# Side-chain determinants of nanobody binding on a helical face of a RidA family protein

The target was a RidA family protein from Eubacteriales, and the binder was a nanobody. The binding site posed a mixed chemical problem. Two helices presented small nonpolar side chains that offered little to grip, while a row of glutamates made one side acidic and lysines lay near the edges. A binder therefore had to cover greasy surface without leaving the charged and polar groups poorly matched.

No binding was ever measured: the structures and the effects of every change alike were computed by models.

Target sequence: MAIRRFESNGRYSKVVEHNGILYISGQVCKDPSGDIKAQTAQTLERIEEALLKYGSDKEHMLSATVYIKDMALFKEMNSVYDAWVVKDNEPARACVEAKLASPSILVEISCIAAVK

Starting nanobody sequence: QVQLVESGGGLVQAGGSLRLSCAASGSISSIFRDGWYRQAPGKERELVAAILSSGTTYYADSVKGRFTISRDNAKNTVYLQMNSLKPEDTAVYYCNFFALIRERGGGGPGYYWGKGTPVTVSS

Residues were numbered sequentially along each chain, not by an antibody scheme. On the target, one helix carried Lys37, Ala38, Ala41, Gln42, Leu44, Glu45, Glu48, Glu49, Leu52 and Lys53. The other contributed Ser79, Val80, Ala83 and Trp84, and Lys58 lay in a loop. The starting nanobody had no reliable modelled pose, so its contacts could not be described. Each mutant was compared with the reference, meaning the best design up to that point.

## F98S and L100V

Predicted affinity for the F98S, L100V mutant went down, and the starting design remained the reference. Both changes lay in CDR3 of the binder. They replaced an aromatic residue with a small polar one and trimmed a nonpolar side chain. Neither version gave a dependable pose, so no contact explains the result; lost nonpolar surface is one possible reason.

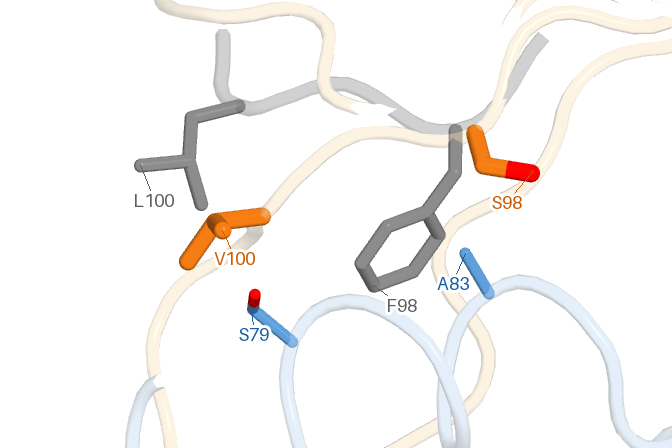
Close-up of F98S and L100V, with the old side chains gray, the new ones orange and target residues Ser79 and Ala83 blue; the old binder is laid onto the new pose. The close-ups each come from a single predicted structure, whose polar contacts are dashed; only those that persist from model to model count as bonds in the text.

## L52K

The CDR2 change L52K was best thought of as a downgrade to predicted binding, and it was not kept. Lysine might have seemed suited to an acidic surface. Here, however, a positive charge also cost the binder a nonpolar side chain, which may have mattered more. The pose was uncertain before and after, so this remains a conjecture.

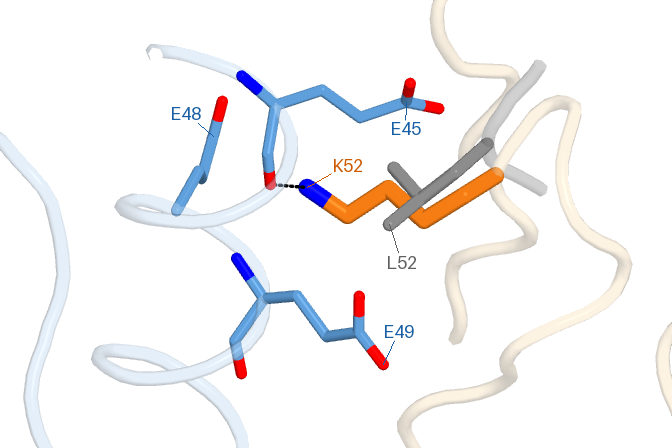
Close-up of L52K with target residues Glu45, Glu48 and Glu49.

## Y58H

For the binder carrying Y58H, also in CDR2, association with the target was predicted to be favored over the reference. The mutant became the new reference. In its model, His58 rested against the target's Leu52. Tyr58 had no trustworthy placement to compare with this, so the contacts do not show why histidine did better.

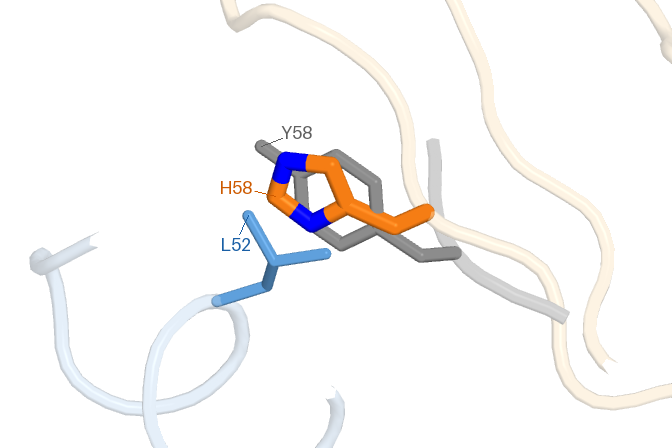
Close-up of Y58H with target residue Leu52.

## F32L

F32L, in CDR1, likely made the binder much looser than the reference by the model's estimate, and it was discarded. Phe32 had lain against Ala41 and Gln42 of the target, whereas the Leu32 mutant had no reliable pose. Leucine is also nonpolar, but it is smaller and lacks an aromatic ring. The large predicted loss suggests that the broad, flat surface of phenylalanine was important here.

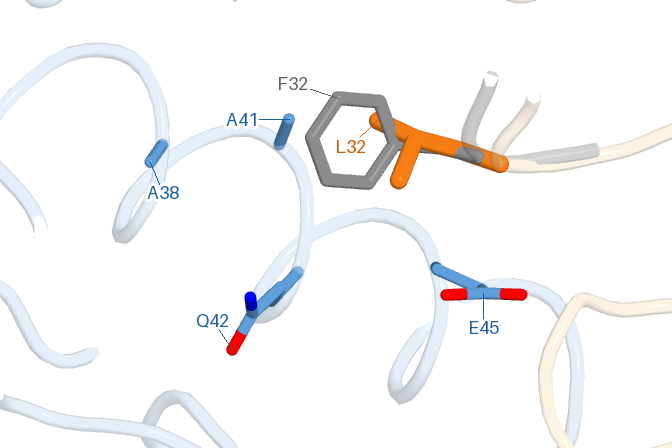
Close-up of F32L with target residues Ala38, Ala41, Gln42 and Glu45.

## L52F and L100M

With L52F in CDR2 and L100M in CDR3, the binder was predicted to bind the target more readily, and the pair was carried forward. Leu52 had touched Glu45 and Glu49; Phe52 reached Glu45, Glu48, Glu49 and the target's Leu52. Met100 kept the contact with Ala38 but lost the one with Lys37.

Elsewhere, Phe32 gained contact with Glu45, Ser54 gained a hydrogen bond to Glu49, and Phe98 touched Ala41 instead of Val80 and Ala83. Pro109 no longer met Ser79. The larger aromatic surface at position 52 may have helped, but the two changes were not separated.

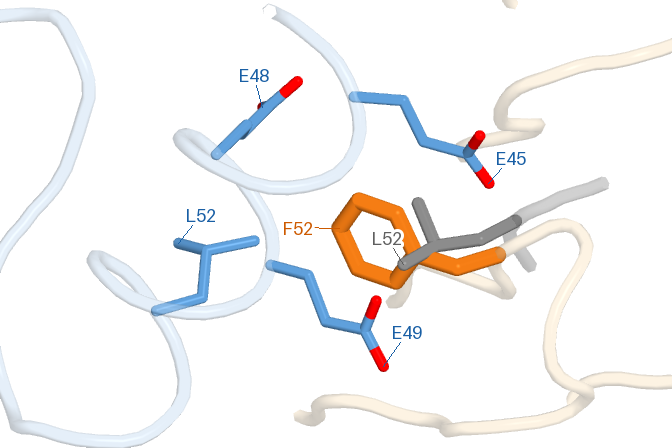
Close-up of L52F with target residues Glu45, Glu48, Glu49 and Leu52.

## G106E, G107T and P109A

If G106E, G107T and P109A were made together in CDR3, the binder was predicted to bind better, and this mutant became the reference. Residue 106 had no lasting contact with the target in either form. Gly107 had only grazed Lys37, while Thr107 made a hydrogen bond to it through its backbone.

Ala109 kept contact with Val80 but gave up those of Pro109 with Lys37 and Ala41. Met100 regained Lys37. The new hydrogen bond may have contributed, though the gain belongs to the trio and cannot be divided among its members.

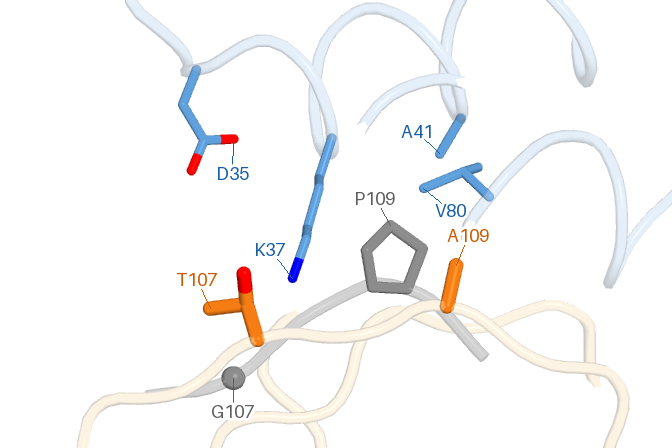
Close-up of P109A and G107T with target residues Asp35, Lys37, Ala41 and Val80.

## M100L

Predicted affinity for the M100L mutant went up, and the change was retained, restoring the leucine of the starting design. Both side chains lay against Lys37 and Ala38, and Thr107 now also packed against Lys37. The contacts at position 100 itself therefore do not account for the gain. Leucine is less flexible than methionine, which may have suited this spot.

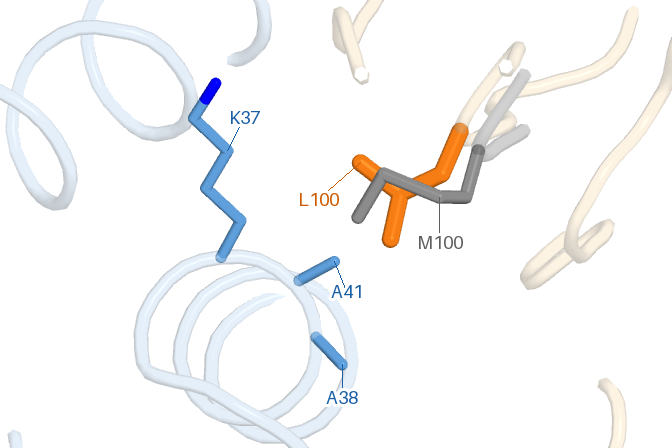
Close-up of M100L with target residues Lys37, Ala38 and Ala41.

## R33I and Y111T

The pair R33I, in CDR1, and Y111T, in CDR3, could be thought of as an upgrade to predicted binding, and it was carried forward. Arg33 had contacted Glu48 and formed a salt bridge with it. Ile33 gave up that charge pairing and lay against Glu45 and Glu48. Tyr111 had made a hydrogen bond to Lys58 and touched Trp84; Thr111 instead hydrogen-bonded to the backbone of Ala83.

His58 also gained a hydrogen bond to the backbone of Leu52, while Leu100 lost Lys37. The salt bridge was evidently dispensable in this combination, but the separate effects remain unknown.

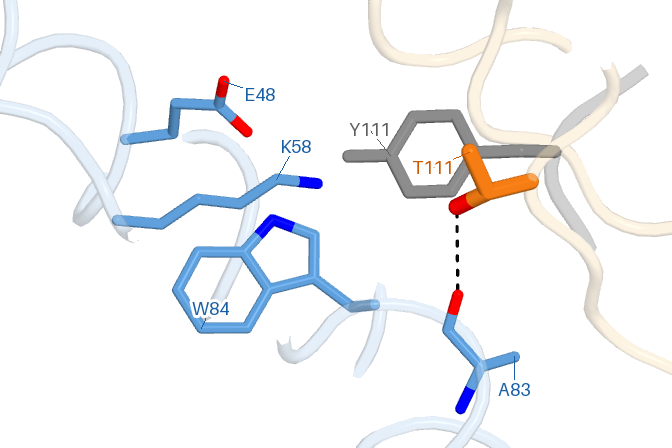
Close-up of Y111T with target residues Glu48, Lys58, Ala83 and Trp84.

## I33W

For the binder carrying I33W, association with the target was predicted to be disfavored relative to the reference, which stayed in place. Ile33 had rested on both Glu45 and Glu48, but Trp33 kept only Glu48. The much bulkier aromatic side chain may simply have been too large to settle as well at this position.

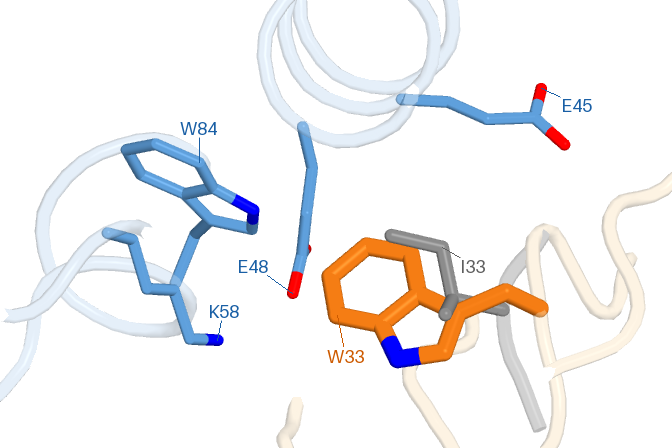
Close-up of I33W with target residues Glu45, Glu48, Lys58 and Trp84.

## H58Y

H58Y likely made the binder neither appreciably tighter nor looser than the reference, according to the prediction, and histidine was kept. Tyr58 preserved the contact with the target's Leu52 but lost the side-chain hydrogen bond to that residue's backbone. The shared contact of two aromatic side chains may explain the similar result. The earlier advantage of histidine over tyrosine was thus not seen in this later background.

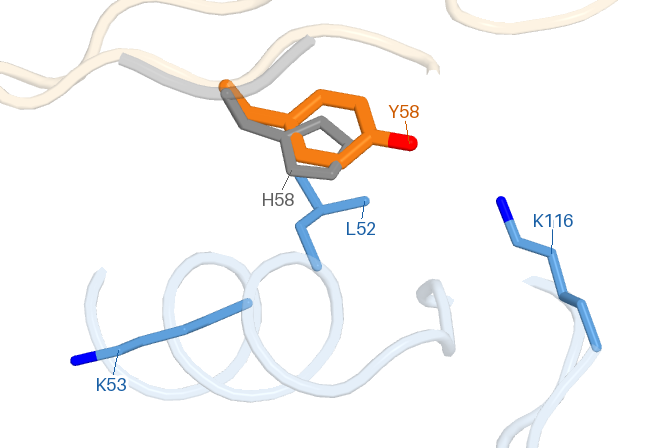
Close-up of H58Y with target residues Leu52, Lys53 and Lys116.

## F32L, F52N and A109P

With F32L, F52N and A109P in place, the binder was predicted to bind the target far less readily, and the mutant was rejected. Leu32 kept Ala41 but lost Gln42 and Glu45. Asn52 retained contact with Glu45 and hydrogen-bonded to Glu49, yet lost Glu48 and Leu52. Pro109 added Ser79 and Ala83 to the existing contact with Val80.

Phe98 also gained Ala83, and Thr107 stopped packing against Lys37. Lost aromatic surface is a likely reason, since F32L alone had already been predicted to be very costly. The shares of F52N and A109P were not isolated.

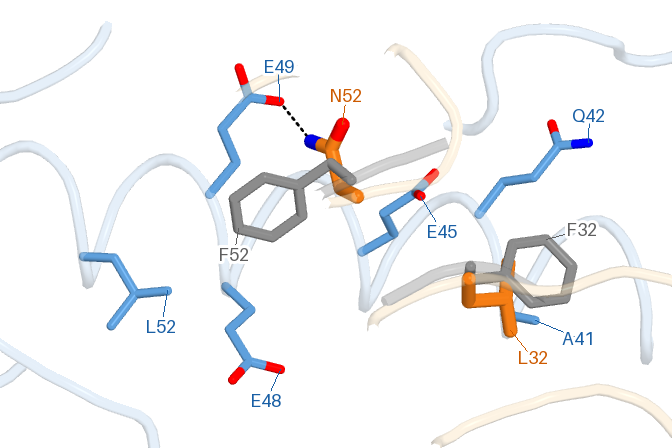
Close-up of F52N and F32L with target residues Ala41, Gln42, Glu45, Glu48, Glu49 and Leu52.

## S53H

If S53H was made in CDR2, the binder was predicted to bind about equally well, so the reference was unchanged. Ser53 had hydrogen-bonded to Glu45 through both its backbone and its side chain. His53 kept only the backbone bond, while the neighboring Ser54 gained a backbone hydrogen bond to the same glutamate. That new bond may have offset the lost one.

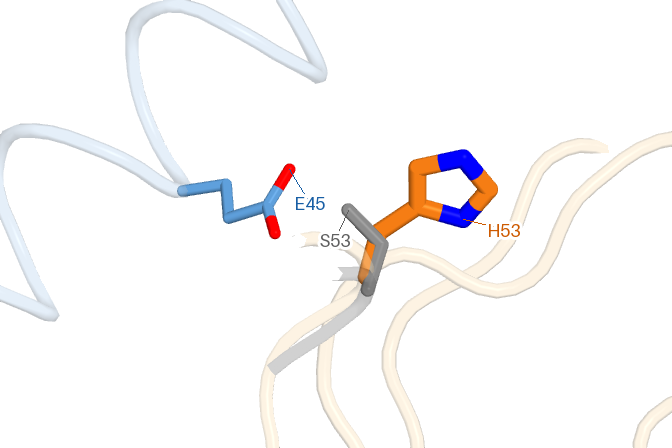
Close-up of S53H with target residue Glu45.

## G110K

Predicted affinity for the G110K mutant stayed about the same, and Gly110 was retained. This CDR3 residue made only marginal contact with Ala83 in either form, although Phe98 gained contact with Ala83 in the mutant. A position so lightly involved in the interface would be expected to tolerate even a large, charged side chain.

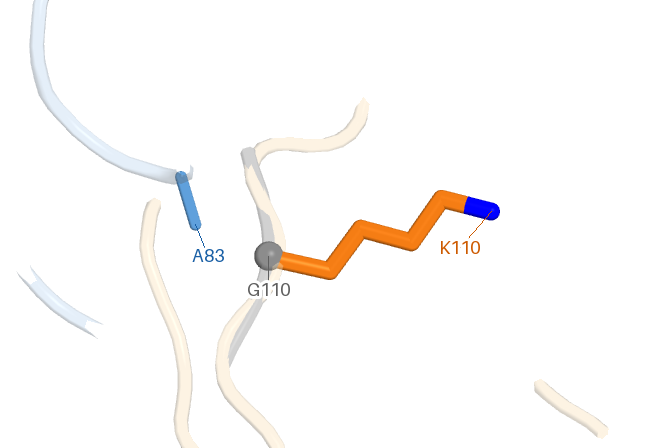
Close-up of G110K with target residue Ala83.

## D34K and T56S

D34K in CDR1 and T56S in CDR2 together amounted to an upgrade to predicted binding, and the pair entered the reference. Residue 34 had no persistent contact with the target before or after. Thr56 had lain against Glu49, whereas Ser56 formed a hydrogen bond to it. Phe52 lost its contact with Glu48. Replacing an acidic residue with a basic one may have eased repulsion from the acidic target surface, but neither change was tested alone.

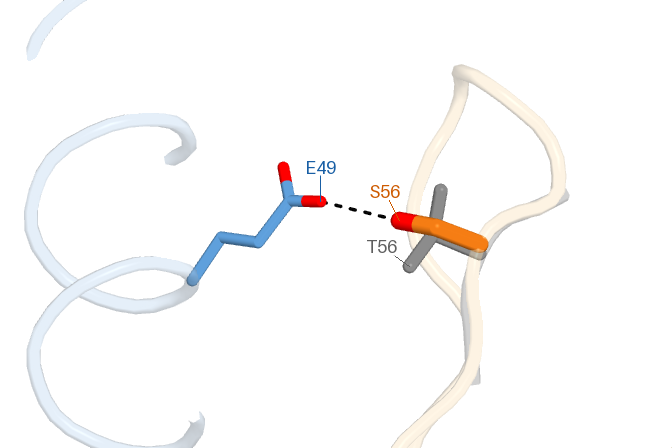
Close-up of T56S with target residue Glu49.

## F98M and L100Y

For the binder carrying F98M and L100Y, both in CDR3, association was predicted to be strongly disfavored relative to the reference, and neither change was kept. Phe98 had covered Ala41, Leu44 and Trp84, but Met98 touched only Trp84. Leu100 had lain against Ala38 and Ala41; Tyr100 met Lys37 instead.

Phe52 regained Glu48, while Phe32 lost Gln42 and Thr107 lost its packing against Lys37. Reduced cover over the small nonpolar residues offers a plausible reason, though the two changes cannot be told apart.

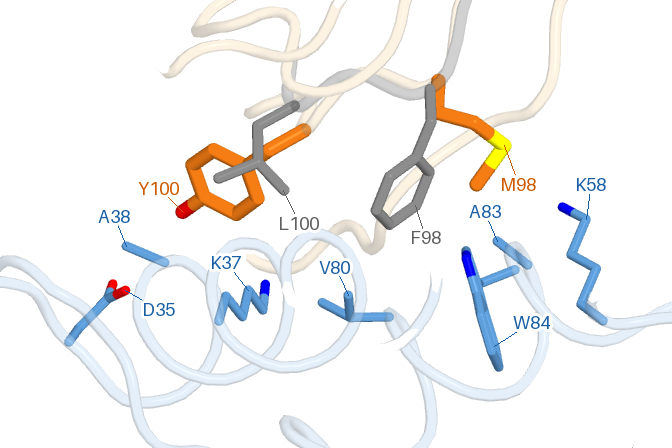
Close-up of L100Y and F98M with target residues Asp35, Lys37, Ala38, Lys58, Val80, Ala83 and Trp84.

## I33L and S53I

The I33L, S53I mutant was likely a looser binder than the reference, by prediction, and the reference was left as it stood. Leu33 kept Glu48 but lost Glu45. Ile53 held the backbone hydrogen bond to Glu45 and packed against it, but could not replace serine's side-chain bond. Phe52 gained contact with Leu52. Placing a nonpolar side chain beside a glutamate may have been unfavorable at position 53, but the contribution of each change is unresolved.

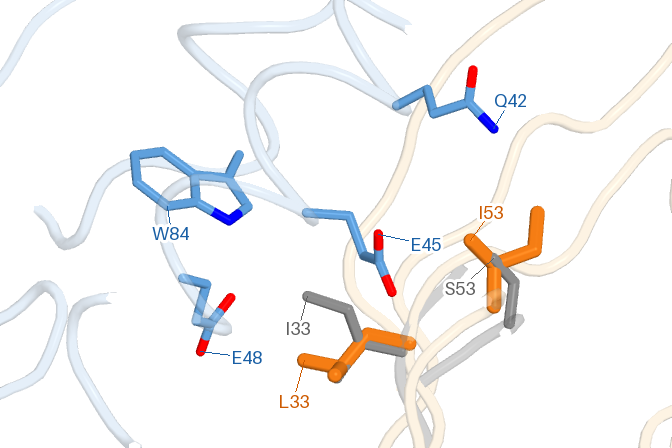
Close-up of I33L and S53I with target residues Gln42, Glu45, Glu48 and Trp84.

## The final design

The best design overall was the reference established by D34K and T56S. It was predicted to bind far better than the starting nanobody, and its modelled interface was confident.

Final nanobody sequence: QVQLVESGGGLVQAGGSLRLSCAASGSISSIFIKGWYRQAPGKERELVAAIFSSGSTHYADSVKGRFTISRDNAKNTVYLQMNSLKPEDTAVYYCNFFALIRERGETGAGTYWGKGTPVTVSS

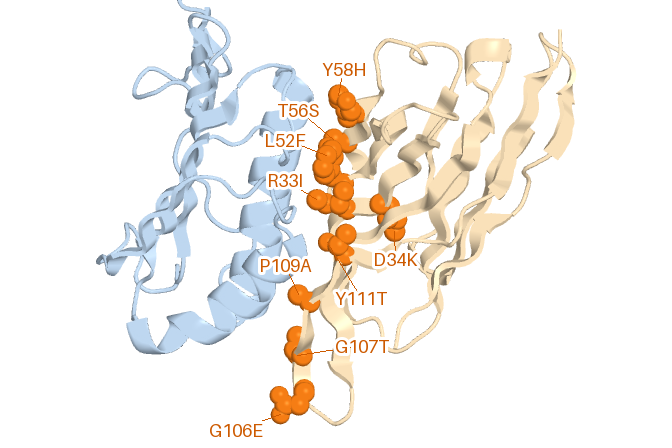
The whole final complex, with the target pale blue, the binder pale orange and the side chains that differ from the start shown as orange spheres.

## What this target wants from a binder

The predictions favor an aromatic and nonpolar core. Phe32 had the clearest support: it covered Ala41, Gln42 and Glu45, and leucine there was predicted to be very costly. Phe98 covered Ala41, Leu44 and Trp84, and Phe52 lay against Glu45 and Glu49. Smaller or more polar replacements at these two positions appeared only in poorer mutants, but always alongside other changes. At position 52 of the original design, lysine alone was also unfavorable.

Leucine was favored over methionine at position 100, where it met Ala38 and Ala41; valine and tyrosine fared poorly only in combinations. At position 33, isoleucine was favored over tryptophan, and its advantage over leucine is less certain.

Around this core, the models favored modest polar groups: Ser53 and Ser56 facing Glu45 and Glu49, Thr107 at Lys37, and Thr111 at the backbone of Ala83. Histidine or tyrosine served at position 58 against Leu52, and position 110 tolerated lysine. The main things to avoid are loss of aromatic surface at position 32, excess bulk at position 33, and the assumption that a charge placed near the glutamates will by itself improve binding.